Substitutions in an antibody Fv against a DUF433 protein

The starting design is an antibody Fv that rests its heavy-chain CDR loops, together with CDR-L1 and CDR-L3, against a DUF433 domain-containing protein from Hyphomicrobiales. All structures and outcomes described here come from computation, and none has been measured.

Target sequence: MGVDDVLSQDAAIMSGAVVFRGTRVPVSALFAYLGAGDSLDEFLLDFPTVEREQAETAIRLAGEDLERLVDKRAA

Starting design: VH: QVQLQQSGAELARPGASVKLSCKASGYVSKSYNINWVKQRTGQGLEWIGEILPYIGEIYYNEKFKGKATLTADKSSSTAYMQLSSLTSEDSAVYFCTRFNPIEPSNPDDPEYWGQGTLVTVSA VL: QAVVTQESALTTSPGETVTLTCRSSTGAVDADHFVNWVQEKPDHLFTGLIGGTSNRVPGVPARFSGSLIGDKAALTITGAQTEDEAIYFCALLAGIGLVFGGGTKLTVL

The two are predicted to dock like this:
């Protein structure tokens, strides 16, 4: 499941923020919650339009991208 | 149930600044924002801007950029609006309102209004 | 940019059904506008009525309902009461911010 399956961007939605596909919820909101020590369950309760699978996929993709950023610097 | 308590009336001279506060009490979703709205007598309502305190985002109506500065204190659930370089055109009642632009249909996060703060600018 | 238009004034009688409308200069008002309705009573007492086009705010009487009718948003008061005499504003979500209509003065005689 790739980024285009779980995220989208439209200038008419949240001023063009990257959001979970089919929602108005910025992906940054997930990481603001997790970074503050909140649980994924708490995030999903506050943003009920986001499906659990979307959020879990976004977390996995973010971790993979961080690893790729380190690999790029070493190259 | 959410209550929005705004600070008291302000009397200021032209060129001064004032800082208004809006304290939320009761259950408040972390996804909420605080909007600020201006009502001048006979002129309807104008949206000034909004702050999403937990996410850390701030948006302004272009008309109020440079006039209004929005801040928030997450620990006290208080939002602030500073109005700078005051003129007689800034004399109005200013409201904070809760509106959730991210989950705007969420029935658990309804719109509430503060009681308003009168700002009077006179020489 | 978007101009939101409401009837300037409407008159009704106790027990009657009255419908207030809200239209946008940019096109049809639809579910993606997430229309809010707010009531203003003297002195500057604002009460949210409807959010998300049709969701009644807790504590708001059941006689208030929000909907989309044709290309407009509507606030319907089924069985108007004398205490419903007030000014009613609609607001549309435009991107991230709100655009308010000019308000409808409802008189209940």
């Amino acid at each position: 499941m790739g980024v285009d399956d779980v995220l989208s961007q439209d200038a008419a939605i949240m001023s063009g923020a990257v959001v979970f596909r089919g929602t108005r919820v910025p992906v940054s909101a997930l990481f603001a919650y997790l970074g503050a020590g909140d649980s994924l369950d708490e995030f999903l309760l506050d943003f009920p339009t986001v499906e659990r699978e979307q959020a879990e996929t976004a977390i996995r993709l973010a971790g993979e991208d961080l690893e790729r950023l380190v690999d790029k610097r070493a190259a | 149930q959410v209550q929005l308590q705004q600070s008291g009336a302000e009397l200021a001279r032209p060129g001064a600044s004032v800082k208004l506060s809006c304290k939320a009490s009761g259950y408040v979703s972390k996804s909420y924002n605080i909007n600020w709205v201006k009502q001048r007598t006979g002129q309807g309502l104008e949206w000034i801007g909004e702050i999403l305190p937990y996410i850390g985002e701030i948006y302004y109506n272009e008309k109020f950029k440079g006039k209004a500065t929005l801040t928030a204190d997450k620990s006290s659930s208080t939002a602030y609006m500073q109005l700078s370089s005051l003129t007689s055109e800034d004399s109005a009642v200013y409201f904070c309102t809760r509106f959730n632009p991210i989950e705007p249909s969420n029935p658990d996060d309804p719109e509430y209004w503060g009681q308003g703060t009168l700002v009077t600018v006179s020489a | 940019q978007a101009v939101v238009t409401q009837e300037s004034a409407l008159t009704t009688s106790p027990g009657e059904t009255v419908t207030l409308t809200c239209r946008s200069s940019t096109g049809a008002v639809d579910a993606d506008h997430f229309v809010n309705w707010v009531q203003e009573k003297p002195d500057h007492l604002f009460t949210g009525l409807i959010g998300g086009t049709s969701n009644r705010v807790p504590g708001v009487p059941a006689r208030f309902s929000g909907s989309l009718i044709g290309d407009k948003a509507a606030l319907t008061i089924t069985g108007a009461q004398t205490e419903d005499e007030a000014i009613y504003f609609c607001a549309l979500l435009a991107g991230i911010g709100l655009v308010f209509g000019g308000g409808t003065k409802l008189t209940v005689l």

Binder residues carry the prefix H: or L: for the heavy or light chain, and target residues have no prefix. Numbering runs sequentially along each chain and follows no antibody scheme.

CDR-H3 lies across the target's loops. H:I102 packs against M14, V25, P26 and F47, while H:E103 lies along F47, P48 and T49 and hydrogen bonds to T49, including its backbone. The target's R24 is flanked by H:P104, L:F34 and L:L93 and makes hydrogen bonds with the backbone of H:P101 and L:G95. Nearby, L:I96 touches M14.

CDR-H1 and CDR-H2 reach toward the helices. H:K30 forms salt bridges with D38 and E42, H:S31 touches F47, H:Y54 packs on Y33 and hydrogen bonds to D38, and H:I55 rests on A29. Each mutant is built on and compared with the baseline, meaning the best design up to that point.

The first mutant, L:I96->N, is classified by the prediction as affinity-neutral. In CDR-L3, the isoleucine's packing on M14 gives way to a hydrogen bond between asparagine and S15, and H:P101 picks up a contact with M14. A nonpolar contact seems to have been traded for a polar one of similar worth. The baseline is unchanged.

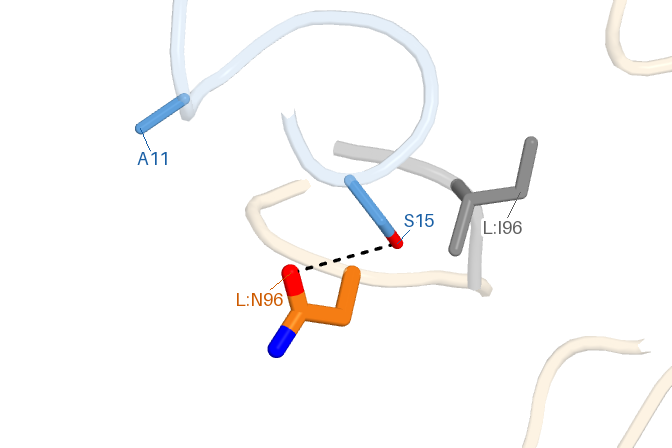
L:I96->N near target A11 and S15, with the old binder laid onto the new pose, the old side chain gray, the new one orange and target residues blue. Here and below, any dashes link polar atoms that lie close in one sampled model; the discussion ignores those that don't recur across predictions.

The predicted consequence of H:S31->A is preserved binding. The serine in CDR-H1 packs on F47, whereas alanine only grazes F47 and Y33. Elsewhere H:P101 gains contact with M14 and L:F34 loses its packing on R24. The serine hydroxyl appears to contribute little, but removing it brings no advantage either, and the substitution is not kept.

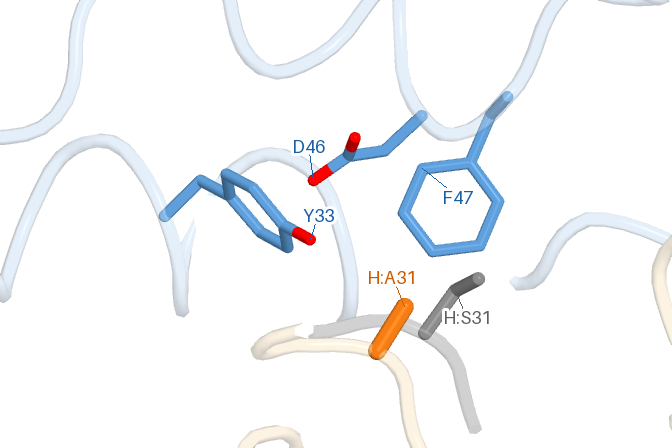
H:S31->A with target Y33, D46 and F47.

For H:I55->L, the computed binding verdict is favorable. This CDR-H2 position packs on the helical residue A29 both before and after, so the contacts alone do not explain the gain. Leucine is as hydrophobic as isoleucine but branches farther from the backbone, which may let it settle more comfortably against the helix. This mutant becomes the baseline.

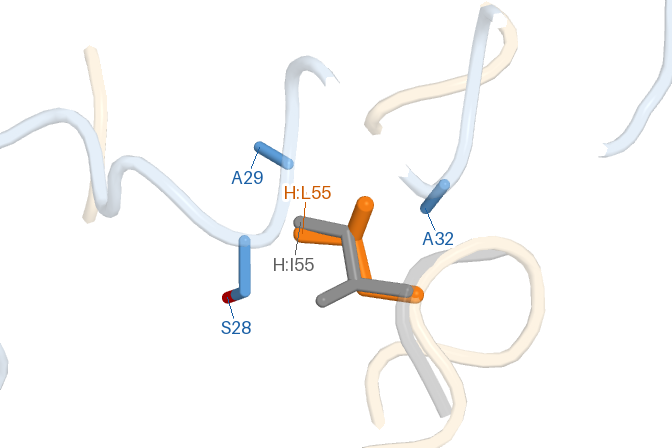
H:I55->L with target S28, A29 and A32.

By the model's reckoning, the H:E103->D mutant is a weaker binder than the baseline. Glutamate at this CDR-H3 position packs along F47, P48 and T49 and hydrogen bonds to T49, while aspartate keeps no stable contact with the target. The charge is the same and the side chain is one methylene shorter, which suggests that the acid needs glutamate's reach to meet T49. Glutamate stays.

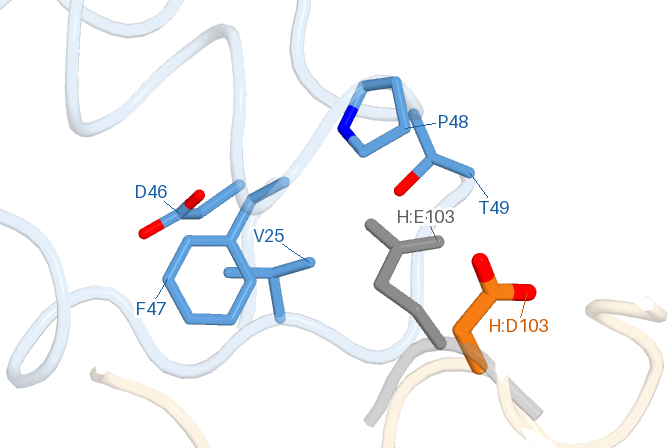
H:E103->D with target V25, D46, F47, P48 and T49.

Upon L:F34->G, the complex is predicted to form much less readily. The CDR-L1 phenylalanine packs on R24, and glycine has no side chain to replace it. An aromatic ring makes a good partner for the flat, charged end of an arginine. Still, this contact also lapses in H:S31->A without a penalty, so the large loss may partly reflect the ring's role in supporting the neighboring binder loops. The mutant is dropped.

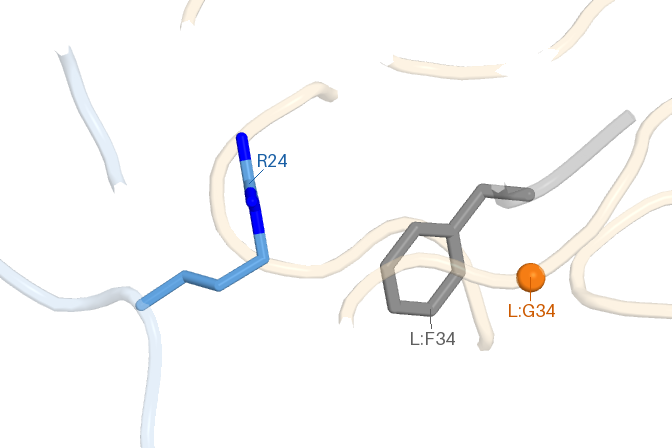
L:F34->G with target R24.

H:E103->W leaves the modelled hold on the target far looser than the baseline's. The model cannot place this mutant with confidence, so there are no reliable new contacts to describe. Tryptophan is bulky and cannot accept hydrogen bonds as a carboxylate does. Taken with the aspartate result, this suggests that the site by T49 wants a particular length and polarity together. The baseline stands.

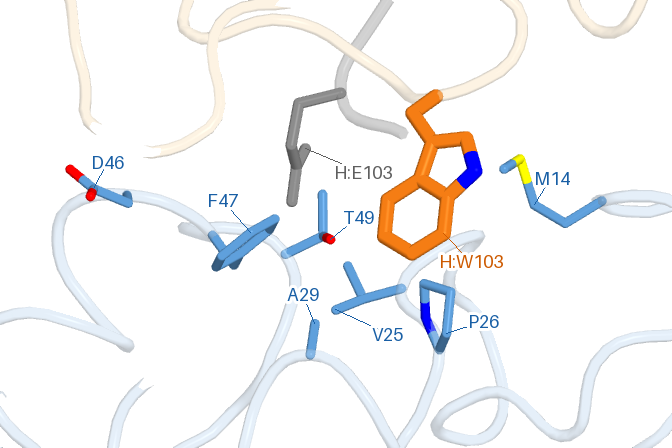
H:E103->W laid onto the earlier design's pose, with target M14, V25, P26, A29, D46, F47 and T49.

The H:N106->H mutant is classified as affinity-reducing in the prediction. Asparagine, farther along CDR-H3, only brushes D46 and P48. Histidine packs on P48, and H:Y59 gains a contact with M14, yet the design fares worse. The contacts do not account for this, and they show that added packing need not mean improvement. Asparagine is retained.

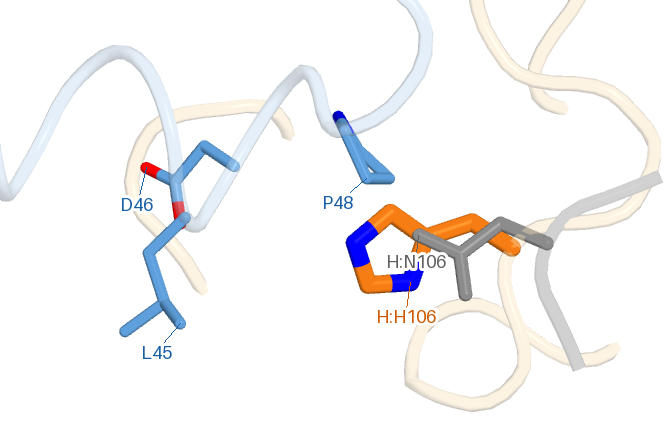
H:N106->H with target L45, D46 and P48.

The expected consequence of H:P101->S is strengthened binding. Both residues hydrogen bond to R24 through the CDR-H3 backbone, and H:Y59 in CDR-H2 now packs on M14. That same contact appears in the weaker H:N106->H mutant, so it is unlikely to be the whole explanation. Removing the proline ring may free the backbone to seat the loop better against the target. This mutant is the new baseline.

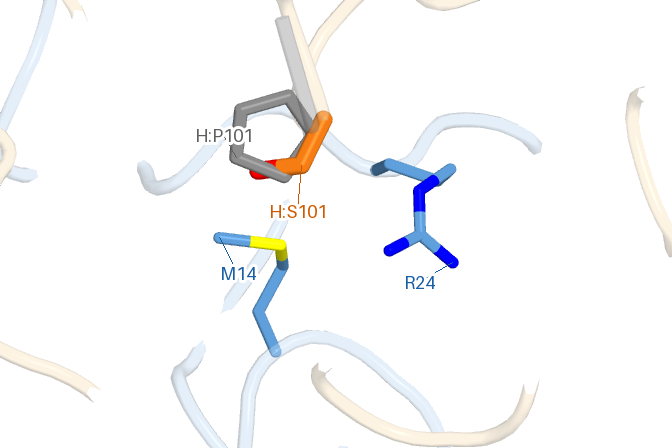
H:P101->S with target M14 and R24.

Looking at H:S31->A, H:L52->Y and L:I96->N together, the predicted verdict is favorable. H:A31 keeps the packing on F47 and the backbone hydrogen bond to Y33 that serine makes in the current baseline. Position H:52 in CDR-H2 has no lasting target contact as either leucine or tyrosine, and L:N96 gives up the isoleucine's contact, which by now is with S15. The gains lie elsewhere, as H:K30 packs on E42, H:Y54 on D38 and H:L55 on Y33.

The combination seems to draw CDR-H1 and CDR-H2 closer to the helical part of the site. H:S31->A and L:I96->N are each neutral on the starting design, but that is a different background and H:L52->Y is never tested alone, so no single substitution can be credited. All three are carried into the baseline.

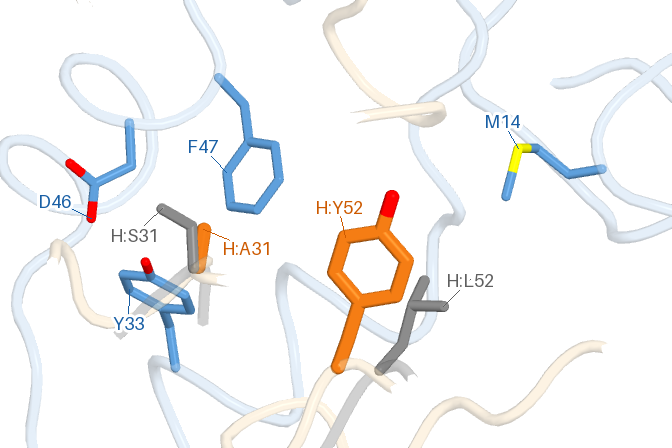
H:S31->A and H:L52->Y with target M14, Y33, D46 and F47.

The model rates the H:I102->V mutant a weaker binder than the baseline. Valine touches the same residues as isoleucine, namely M14, V25, P26 and F47. With one carbon fewer, it probably fills this hydrophobic patch less completely, a difference that the identity of its neighbors would not reveal. Isoleucine stays.

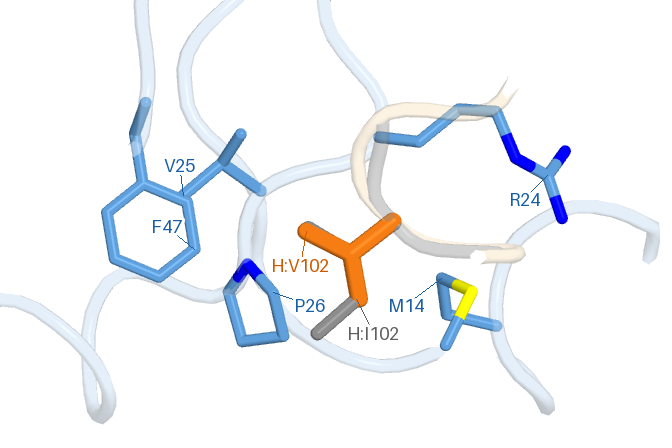
H:I102->V with target M14, R24, V25, P26 and F47.

With H:P104->R, the complex is expected to form far less readily. The CDR-H3 proline packs on R24, whereas arginine loses that contact and only skims T49. H:E103 also loses its hydrogen bond to the T49 backbone, and H:Y54 its packing on D38. A new contact between H:E57 and P26 and a backbone hydrogen bond from L:G95 to R24 do not compensate. Plausibly the proline holds the loop in shape, and a positive charge is unwelcome beside R24. The mutant is set aside.

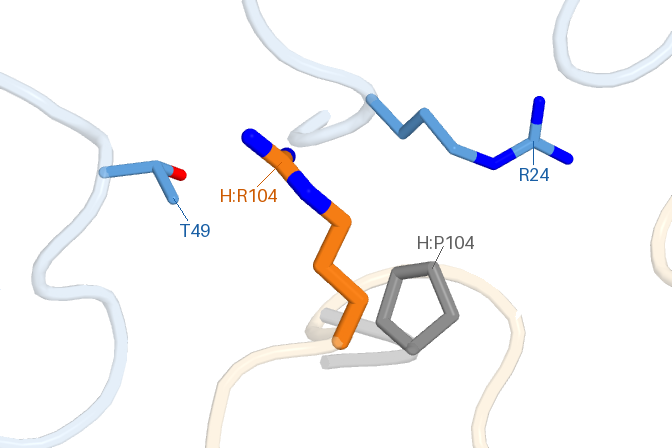
H:P104->R with target R24 and T49.

Combining H:Y59->R, H:E103->P and L:A94->V leaves the predicted hold on the target much looser. H:R59 keeps the tyrosine's contact with M14 and adds S15, while L:V94 in CDR-L3 loses the alanine's faint touch on A12. H:P103 abandons F47, P48 and T49, instead packing on R24 and hydrogen bonding to it through the backbone.

The rest of the interface shifts too. H:K30 gains packing on Y33 but loses E42 and the salt bridge to it, H:Y54 stops packing on D38, H:E57 meets P26, and H:P104 meets M14. Losing the glutamate is a likely contributor, given the other results at H:103, but the three effects cannot be separated. None of the substitutions is kept.

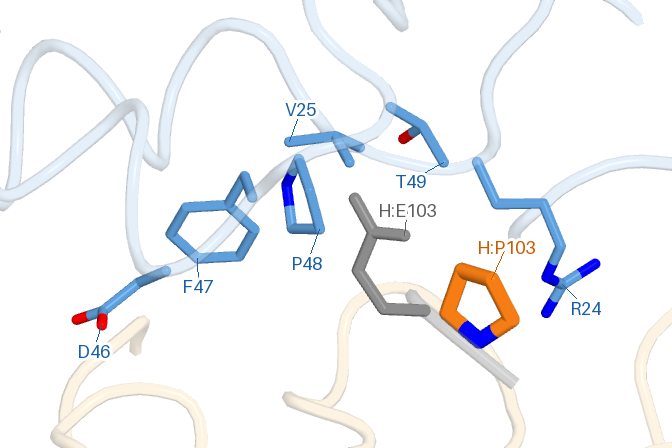
H:E103->P with target R24, V25, D46, F47, P48 and T49.

The L:G95->S mutant has a computed classification of affinity-neutral. In the baseline this CDR-L3 glycine lies only loosely against A11, A12 and S15. Serine packs on A12, so there is evidently room for a small side chain, though the contact seems to be worth little. The baseline keeps its glycine.

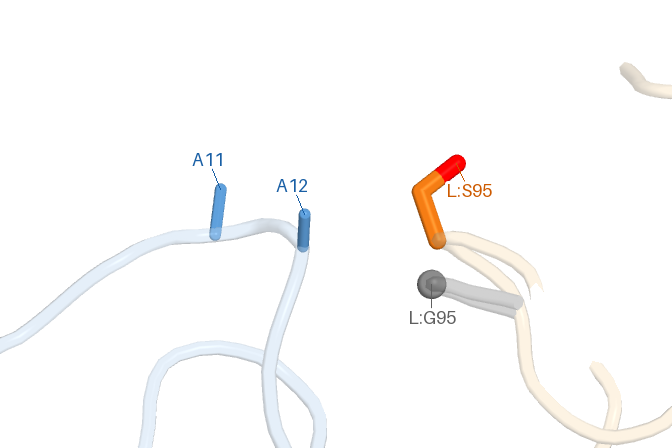
L:G95->S with target A11 and A12.

The modelled consequence of H:S101->N is preserved binding. The backbone hydrogen bond to R24 persists, and H:K30 trades packing on E42 for packing on Y33. Serine and asparagine perform alike here, which fits the idea that the earlier gain comes from removing proline more than from any specific side-chain contact. Serine remains in the baseline.

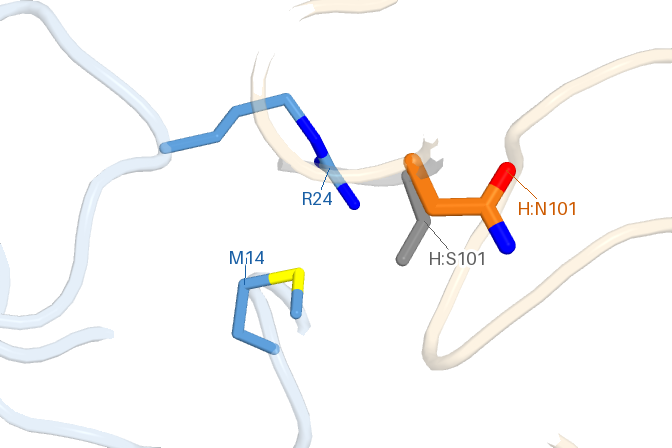
H:S101->N with target M14 and R24.

For L:G95->D, the predicted binding verdict is neutral. Aspartate, like serine, turns the glycine's glancing contacts into packing on A12. Its negative charge brings no apparent benefit or cost, suggesting a tolerant position at the edge of the interface. The baseline is unchanged.

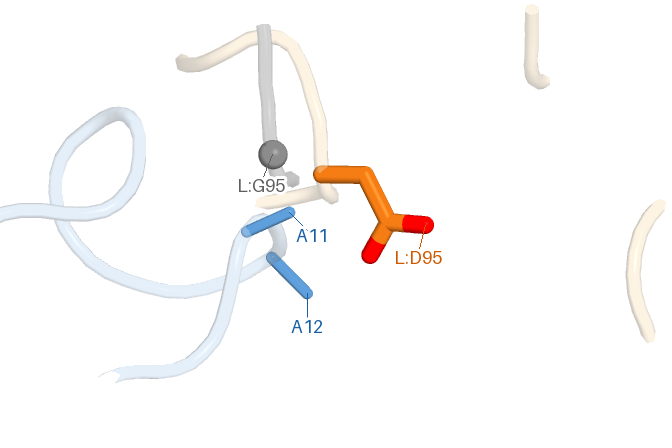
L:G95->D with target A11 and A12.

The best design overall carries H:S31->A, H:L52->Y, H:I55->L, H:P101->S and L:I96->N. It is predicted to bind far better than the starting design, and its interface is modelled with confidence.

Final design: VH: QVQLQQSGAELARPGASVKLSCKASGYVSKAYNINWVKQRTGQGLEWIGEIYPYLGEIYYNEKFKGKATLTADKSSSTAYMQLSSLTSEDSAVYFCTRFNSIEPSNPDDPEYWGQGTLVTVSA VL: QAVVTQESALTTSPGETVTLTCRSSTGAVDADHFVNWVQEKPDHLFTGLIGGTSNRVPGVPARFSGSLIGDKAALTITGAQTEDEAIYFCALLAGNGLVFGGGTKLTVL

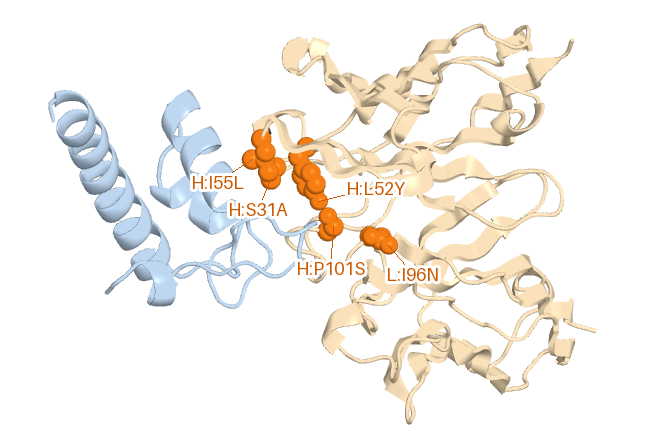
The whole final complex, with the target pale blue, the binder pale orange and side chains that differ from the start shown as orange spheres.

The predictions favor a binder that holds the target's loops through CDR-H3. The patch formed by M14, V25, P26 and F47 prefers isoleucine to the smaller valine at H:102, and the stretch from F47 to T49 wants the reach and hydrogen bonding of glutamate at H:103. R24 is best served by proline at H:104 and an aromatic ring at L:34, with L:L93 alongside. A small polar residue, serine or asparagine, suits H:101, whose backbone bonds to R24.

Toward the helices, the predictions favor leucine at H:55, which in the final design covers A29, Y33 and F47. That design also has H:K30 paired with the acidic D38 and E42, H:Y54 on Y33 and D38, H:A31 on Y33 and F47, H:E57 hydrogen bonded to S28 and H:Y59 on M14, although the individual worth of most of these contacts is untested. L:95 and L:96 tolerate the polar replacements tried, without gaining from any one alone. The models argue against shortening or bulking up H:E103, trimming H:I102, removing the ring of L:F34, and placing arginine at H:104 or histidine at H:106.